# Substitutions in a minibinder against a CHY-type domain-containing protein

The target is a CHY-type domain-containing protein.

Target sequence: MTSPELPAGERPAADRPAAGRPSVTVFGATVDDQTRCVHYRGPLDVVAIRFYCCGEFYPCFRCHADAADHALSVWPRELFDAHALLCGVCRSTLSIAEYQSSDACPSCGTAFNPGCSLHYPLYFGD

Starting binder sequence: QKLSDKEKIEIFKKFMGEELKEYLKNQKDAEKIVKKVMNLLEIFEEEYLENGIFDYEIFREFLKKYLEEHIAEFVVIQGKFMVKKAERNR

The predicted pose of the binder on its target:
């Protein structure tokens, strides 16, 4: 499934990481600045996930698994207000609850890949 | 030191049952799913490792034929971790 590319240069004038918004480091085999990776390269694959087991952002469960030296654990439902998702387009974070309720970034409106819901149990518990 | 392909499957057989029980703890048919996974490990060993070649992509696709995708992915993810851990301790 593909979507139109979002306009380049829509970021605020202070687009450098230190301009009043902390830079989020995304680990793993990323292929662009919008958090696409070698495993998921579609136009809507613009979300990175903060893993409960380590607190680090990865583009997908496969990137995390390739790098991790620890067992996988998932976010408990009690913590779904945690900002464990990063929008790769605008670099804002969003909560798990927000992510699961919509296929779009609440800050910039870019569409996310709705097929990712098949993998939610690898990130988020019930 | 690297484990042989046979040794990797033995790691899966030894530890995956408990890992799946925890992962699936809120599913009412968890025990049935665990038994199914353990049986699939035996089948994979017999059908795909007779020449001693263990390929995680082939294994993933084999599991996806019989399991919900996230369960298949969990088995691959957790199994790879258990193998890495065993190789580091060797």
């Amino acid at each position: 499934m593909t979507s139109p590319e979002l306009p380049a240069g829509e970021r605020p004038a202070a687009d450098r990481p230190a301009a009043g918004r902390p830079s989020v480091t995304v680990f793993g085999a990323t292929v662009d600045d919008q958090t696409r990776c070698v495993h998921y390269r579609g136009p809507l694959d613009v979300v990175a996930i903060r893993f409960y087991c380590c607190g680090e952002f990865y583009p997908c469960f496969r990137c995390h698994a390739d790098a991790a030296d620890h067992a996988l654990s998932v976010w408990p439902r009690e913590l779904f207000d945690a900002h464990a998702l990063l929008c790769g387009v605008c670099r804002s974070t969003l909560s798990i609850a927000e992510y699961q309720s919509s296929d779009a970034c609440p800050s910039c409106g870019t569409a996310f890949n709705p097929g990712c819901s098949l993998h939610y149990p690898l990130y988020f518990g019930d | 030191q690297k484990l042989s392909d046979k040794e990797k499957i033995e790691i899966f057989k030894k530890f995956m049952g408990e890992e799946l029980k925890e992962y699936l703890k809120n599913q009412k048919d968890a025990e049935k799913i665990v038994k199914k996974v353990m049986n699939l490990l035996e089948i994979f060993e017999e059908e795909y490792l007779e020449n001693g070649i263990f390929d995680y992509e082939i294994f993933r696709e084999f599991l996806k034929k019989y399991l919900e995708e996230h369960i298949a992915e969990f088995v691959v993810i957790q199994g790879k971790f258990m193998v890495k851990k065993a190789e580091r301790n060797r």

All structures and changes in binding described here are computed predictions, and none has been confirmed by measurement.

## Trial 1. K to P at position 80

The variant with K to P at position 80 is predicted to bind less strongly than the starting design, which remains the template for further substitutions. K80, in the binder's fourth helix, forms a salt bridge with target D66, whereas proline makes no lasting contact. Binder K84 also loses its hydrogen bond to the backbone of target A65, possibly because proline distorts the helix.

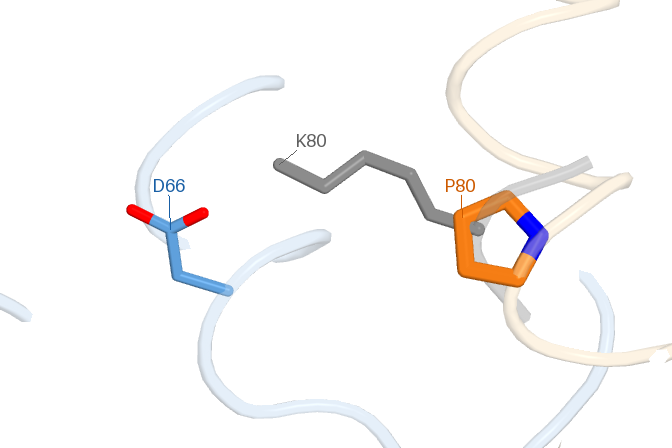
K to P at binder position 80 near target D66, with the old side chain in gray, the new one in orange and the target in blue. In every panel, a dashed line is a polar contact in that particular model; the discussion ignores those that don't recur across predictions.

## Trial 2. F to L at position 81

Substituting F to L at position 81 gives about as tight a predicted binder as the template. Both side chains rest against the target loop residues D69, H70 and A71, suggesting that a hydrophobic group suffices without an aromatic ring. The template keeps F81.

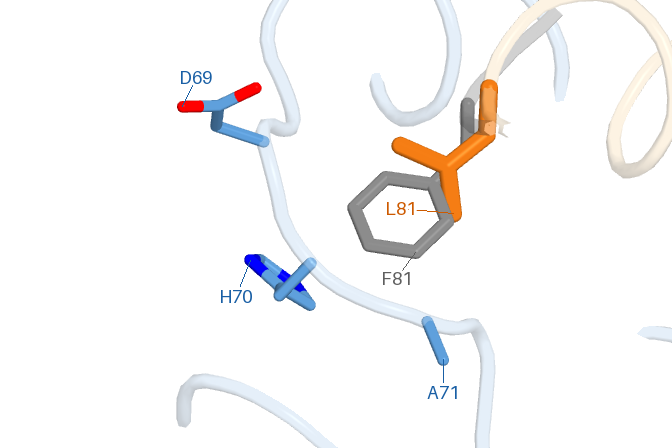
F to L at binder position 81, with target D69, H70 and A71.

## Trial 3. Q to V at position 78

With Q to V at position 78, predicted binding weakens sharply. Binder Q78 only grazes target A71 and L72, yet the variant cannot be placed reliably on the target. Valine's shorter reach and poorer fit in a helix may both contribute.

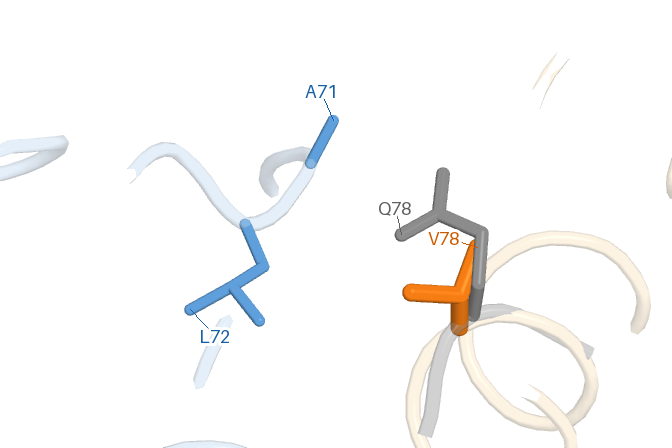
Q to V at binder position 78, overlaid on the template's pose, with target A71 and L72.

## Trial 4. I to K at position 77

The variant with I to K at position 77 is expected to bind far less strongly. Binder I77 sits against a nonpolar patch formed by target F61, A65 and L122, and lysine yields no dependable model of the complex. Burying a charge there, near the positive target R62, is likely to be costly.

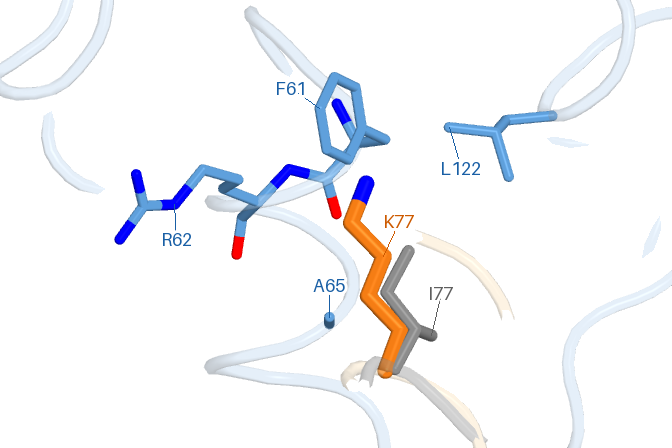
I to K at binder position 77, overlaid on the template's pose, with target F61, R62, A65 and L122.

## Trial 5. F to H at position 74

Substituting F to H at position 74 produces a much looser predicted binder, with an uncertain placement. Binder F74 has only marginal contact with target L72 and L122. The more polar histidine may suit these leucines poorly, or may disturb the binder's own packing.

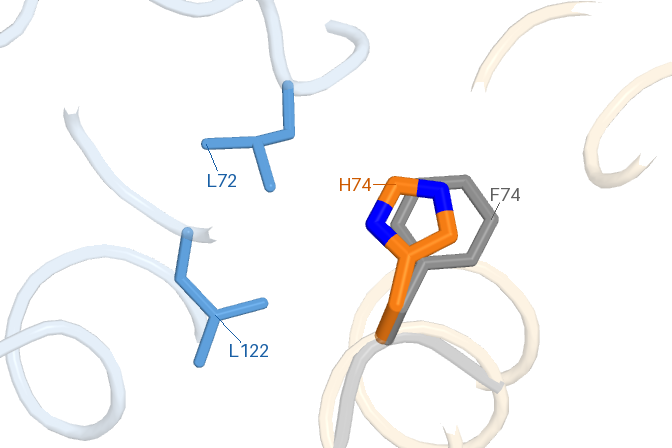
F to H at binder position 74, overlaid on the template's pose, with target L72 and L122.

## Trial 6. R to Y at position 60

With R to Y at position 60, modelled binding falls steeply and no reliable arrangement emerges. R60, in the binder's third helix, lies against target R62 despite their shared charge. Removing that repulsion might be expected to help, so the contacts do not readily explain the loss.

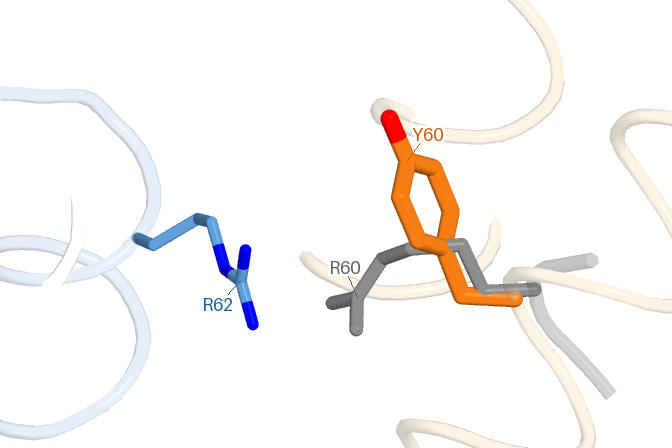
R to Y at binder position 60, with target R62.

## Trial 7. E to K at position 69

The variant with E to K at position 69 is expected to bind far less strongly, and its position on the target is unresolved. Binder E69 contacts target H119 and hydrogen-bonds to it. Lysine reverses the charge and cannot accept a hydrogen bond, which plausibly breaks this pairing.

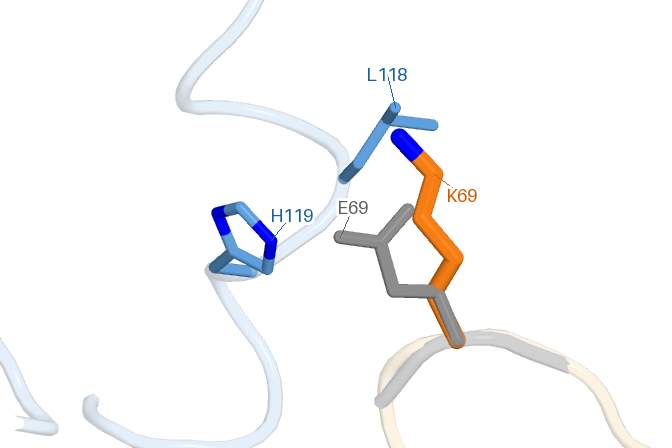
E to K at binder position 69, overlaid on the template's pose, with target L118 and H119.

## Trial 8. E to A at position 73

Substituting E to A at position 73 gives a far looser predicted binder than the template. Although charged at its tip, binder E73 leans on the hydrophobic target residues F61 and L122. The variant has no trustworthy docked model, perhaps because alanine is too short to cover them.

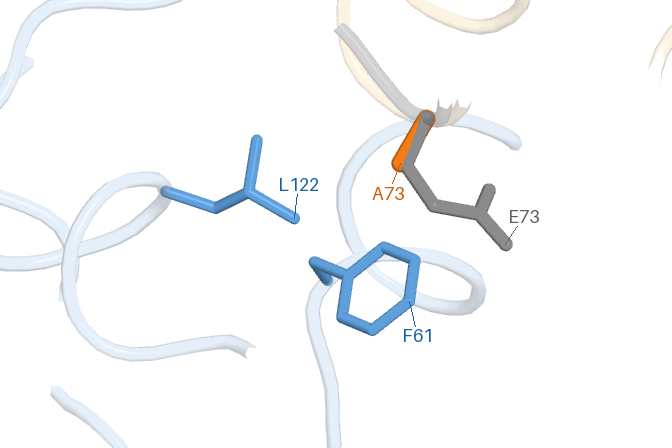
E to A at binder position 73, overlaid on the template's pose, with target F61 and L122.

## Trial 9. E to I at position 57

With E to I at position 57, computed binding weakens greatly, and the binder's placement becomes uncertain. E57, in the third helix, forms a salt bridge with target R62. Isoleucine cannot, and may leave the neighboring positive charges of target R62 and binder R60 uncompensated.

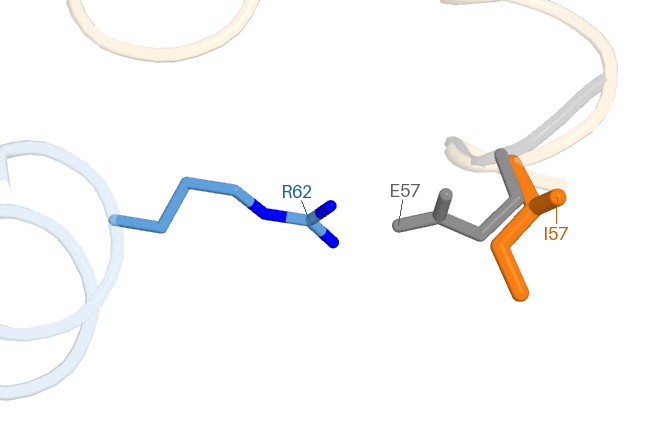
E to I at binder position 57, overlaid on the template's pose, with target R62.

## Trial 10. H to E at position 70

The variant with H to E at position 70 is predicted to bind much less strongly. Binder H70 rests on target P121, while glutamate gives no credible model of the complex. A ring seems better suited than a carboxylate to the nonpolar face of a proline.

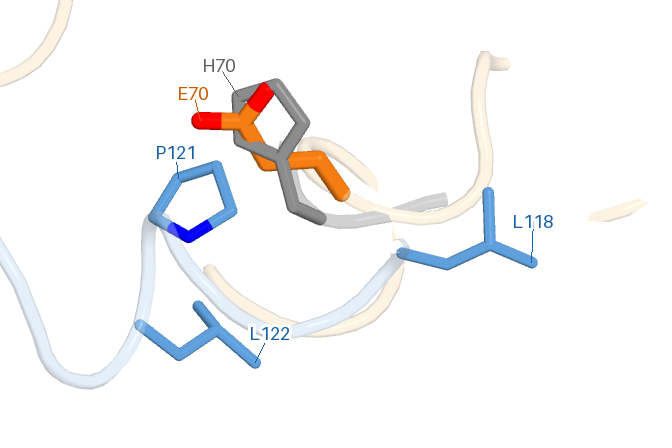
H to E at binder position 70, with target L118, P121 and L122.

## Trial 11. E to M at position 69

Substituting E to M at position 69 gives a much looser predicted binder that cannot be positioned reliably. Methionine offers comparable length but no good replacement for the hydrogen bond to target H119. Together with the lysine result, this suggests that the carboxylate itself matters.

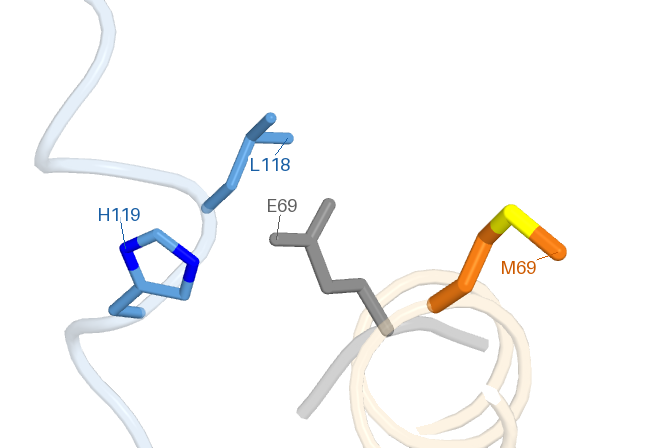
E to M at binder position 69, overlaid on the template's pose, with target L118 and H119.

## Trial 12. E to R at position 73

With E to R at position 73, predicted binding drops sharply, again without a dependable placement. Arginine is long enough to reach target F61 and L122, as glutamate does, but is bulkier and positive. Since alanine also fares badly, the site appears to favor both the size and the charge of glutamate.

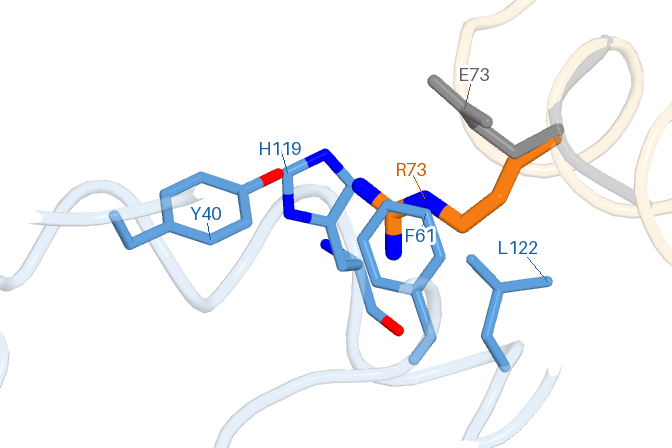
E to R at binder position 73, overlaid on the template's pose, with target Y40, F61, H119 and L122.

## Trial 13. I to M at position 77

The variant with I to M at position 77 is expected to bind less strongly, though the predicted loss is smaller than with lysine. Methionine retains contact with target A65 and L122 but not F61, and binder K84 loses its hydrogen bond to the backbone of target A65. The patch seems to select for isoleucine's branched shape as well as its hydrophobicity. The starting design is still the template.

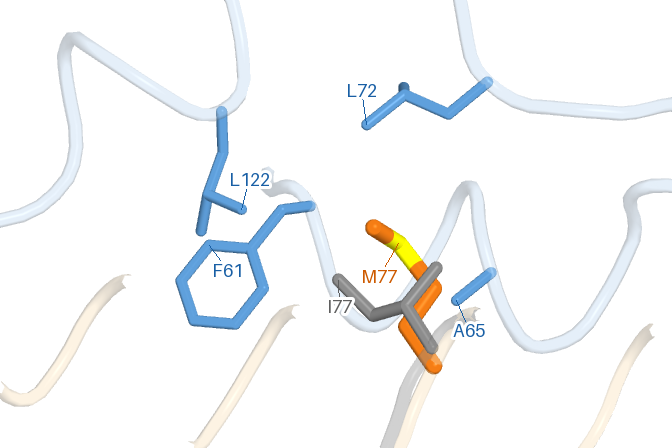
I to M at binder position 77, with target F61, A65, L72 and L122.

## Trial 14. M to F at position 82

Substituting M to F at position 82 gives a tighter predicted binder, which becomes the template. Neither side chain contacts the target persistently. However, binder I77 and Q78 now settle against target L72, and Q78 hydrogen-bonds to its backbone, while the salt bridge from binder K80 to target D66 disappears. The phenylalanine may act indirectly, adjusting how the fourth helix meets the target loop. The lost salt bridge seems dispensable, which points toward helix distortion as the problem in trial 1.

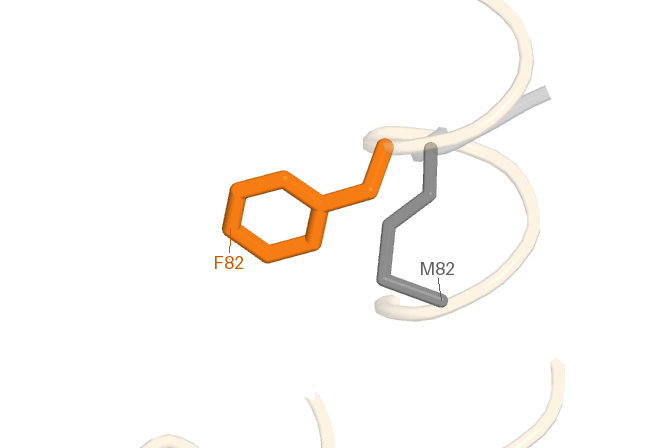
M to F at binder position 82, with no target residue close enough to be drawn.

## Trial 15. V to I at position 75

With V to I at position 75, predicted binding improves, and the substitution joins F82 in the template. Neither residue has a stable contact with the target, but binder E73 takes over from binder E57 as the salt-bridge partner of target R62. The larger side chain may subtly reposition the fourth helix, although the contacts do not establish how.

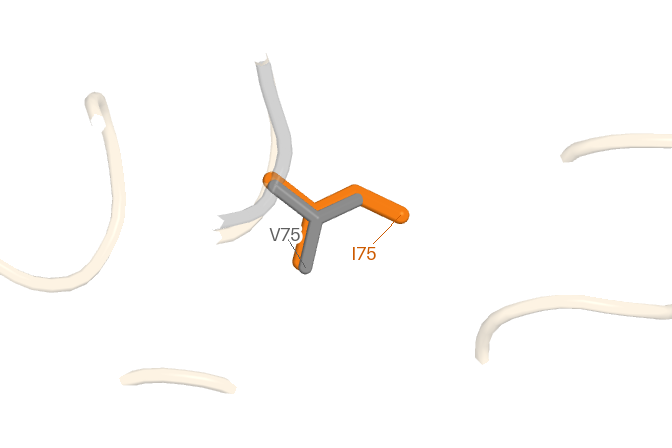
V to I at binder position 75, with no target residue close enough to be drawn.

## Trial 16. R to D at position 60

The variant with R to D at position 60 is predicted to bind far less strongly than the updated template. Aspartate removes the like-charge pairing with target R62 but forms no lasting contact itself, and the positive binder K64 now approaches that arginine. Binder E73 gains a hydrogen bond to target H119 but leaves target L122. As tyrosine is also unfavorable, R60 may have a structural role that its target contacts do not reveal.

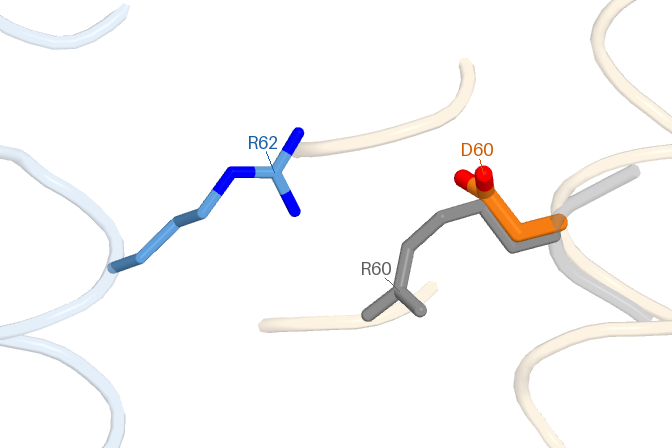
R to D at binder position 60, with target R62.

## Trial 17. Y to V at position 23

Substituting Y to V at position 23 gives a far looser predicted binder than the template. Y23, in the first helix, lies against target P121 and hydrogen-bonds to its backbone, whereas valine, shorter and lacking a hydroxyl, does neither. The salt bridge to target R62 reverts from binder E73 to E57, and binder Q78 loses contact with target A71. The tyrosine therefore appears to help seat the wider interface.

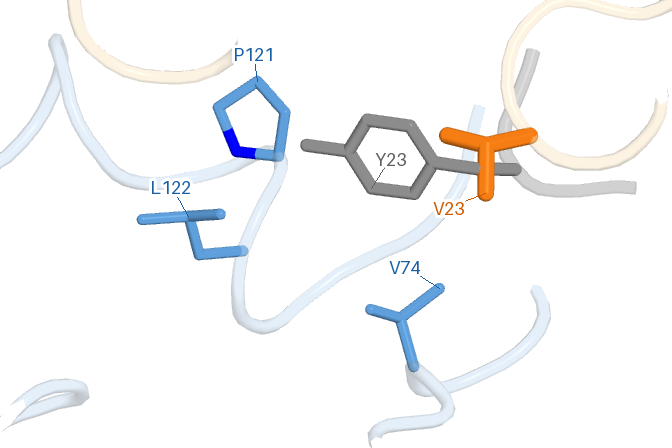
Y to V at binder position 23, with target V74, P121 and L122.

## Final design and interface preferences

The best design is that of trial 15, carrying M to F at position 82 and V to I at position 75. It is predicted to bind far more strongly than the starting design, with a confidently modelled interface.

Final binder sequence: QKLSDKEKIEIFKKFMGEELKEYLKNQKDAEKIVKKVMNLLEIFEEEYLENGIFDYEIFREFLKKYLEEHIAEFIVIQGKFFVKKAERNR

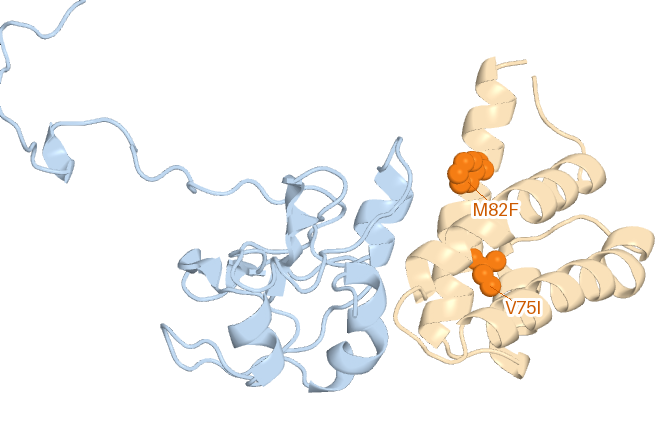
The final complex, with the target in pale blue, the binder in pale orange and the side chains that differ from the start as orange spheres.

The predictions favor an interface carried mainly by the binder's fourth helix. It needs a branched hydrophobic residue, I77, against target F61, A65 and L72, and a nonpolar ring, F74, against target L72. Binder Q78 supplies a hydrogen bond to the backbone of that leucine, while either F or L at position 81 covers the adjoining loop. Glutamate is preferred at binder position 69, for target H119, and at position 73, for target F61, L122 and R62. Target P121 is best served by the rings of binder Y23 and H70.

The models also favor retaining binder E57 and R60, despite the latter's apparent repulsion, and placing the larger hydrophobic residues I75 and F82 outside the contact surface. They disfavor proline at position 80, new charges against the nonpolar patches, replacement of either fourth-helix glutamate above, and shortening of Y23 or Q78 to valine.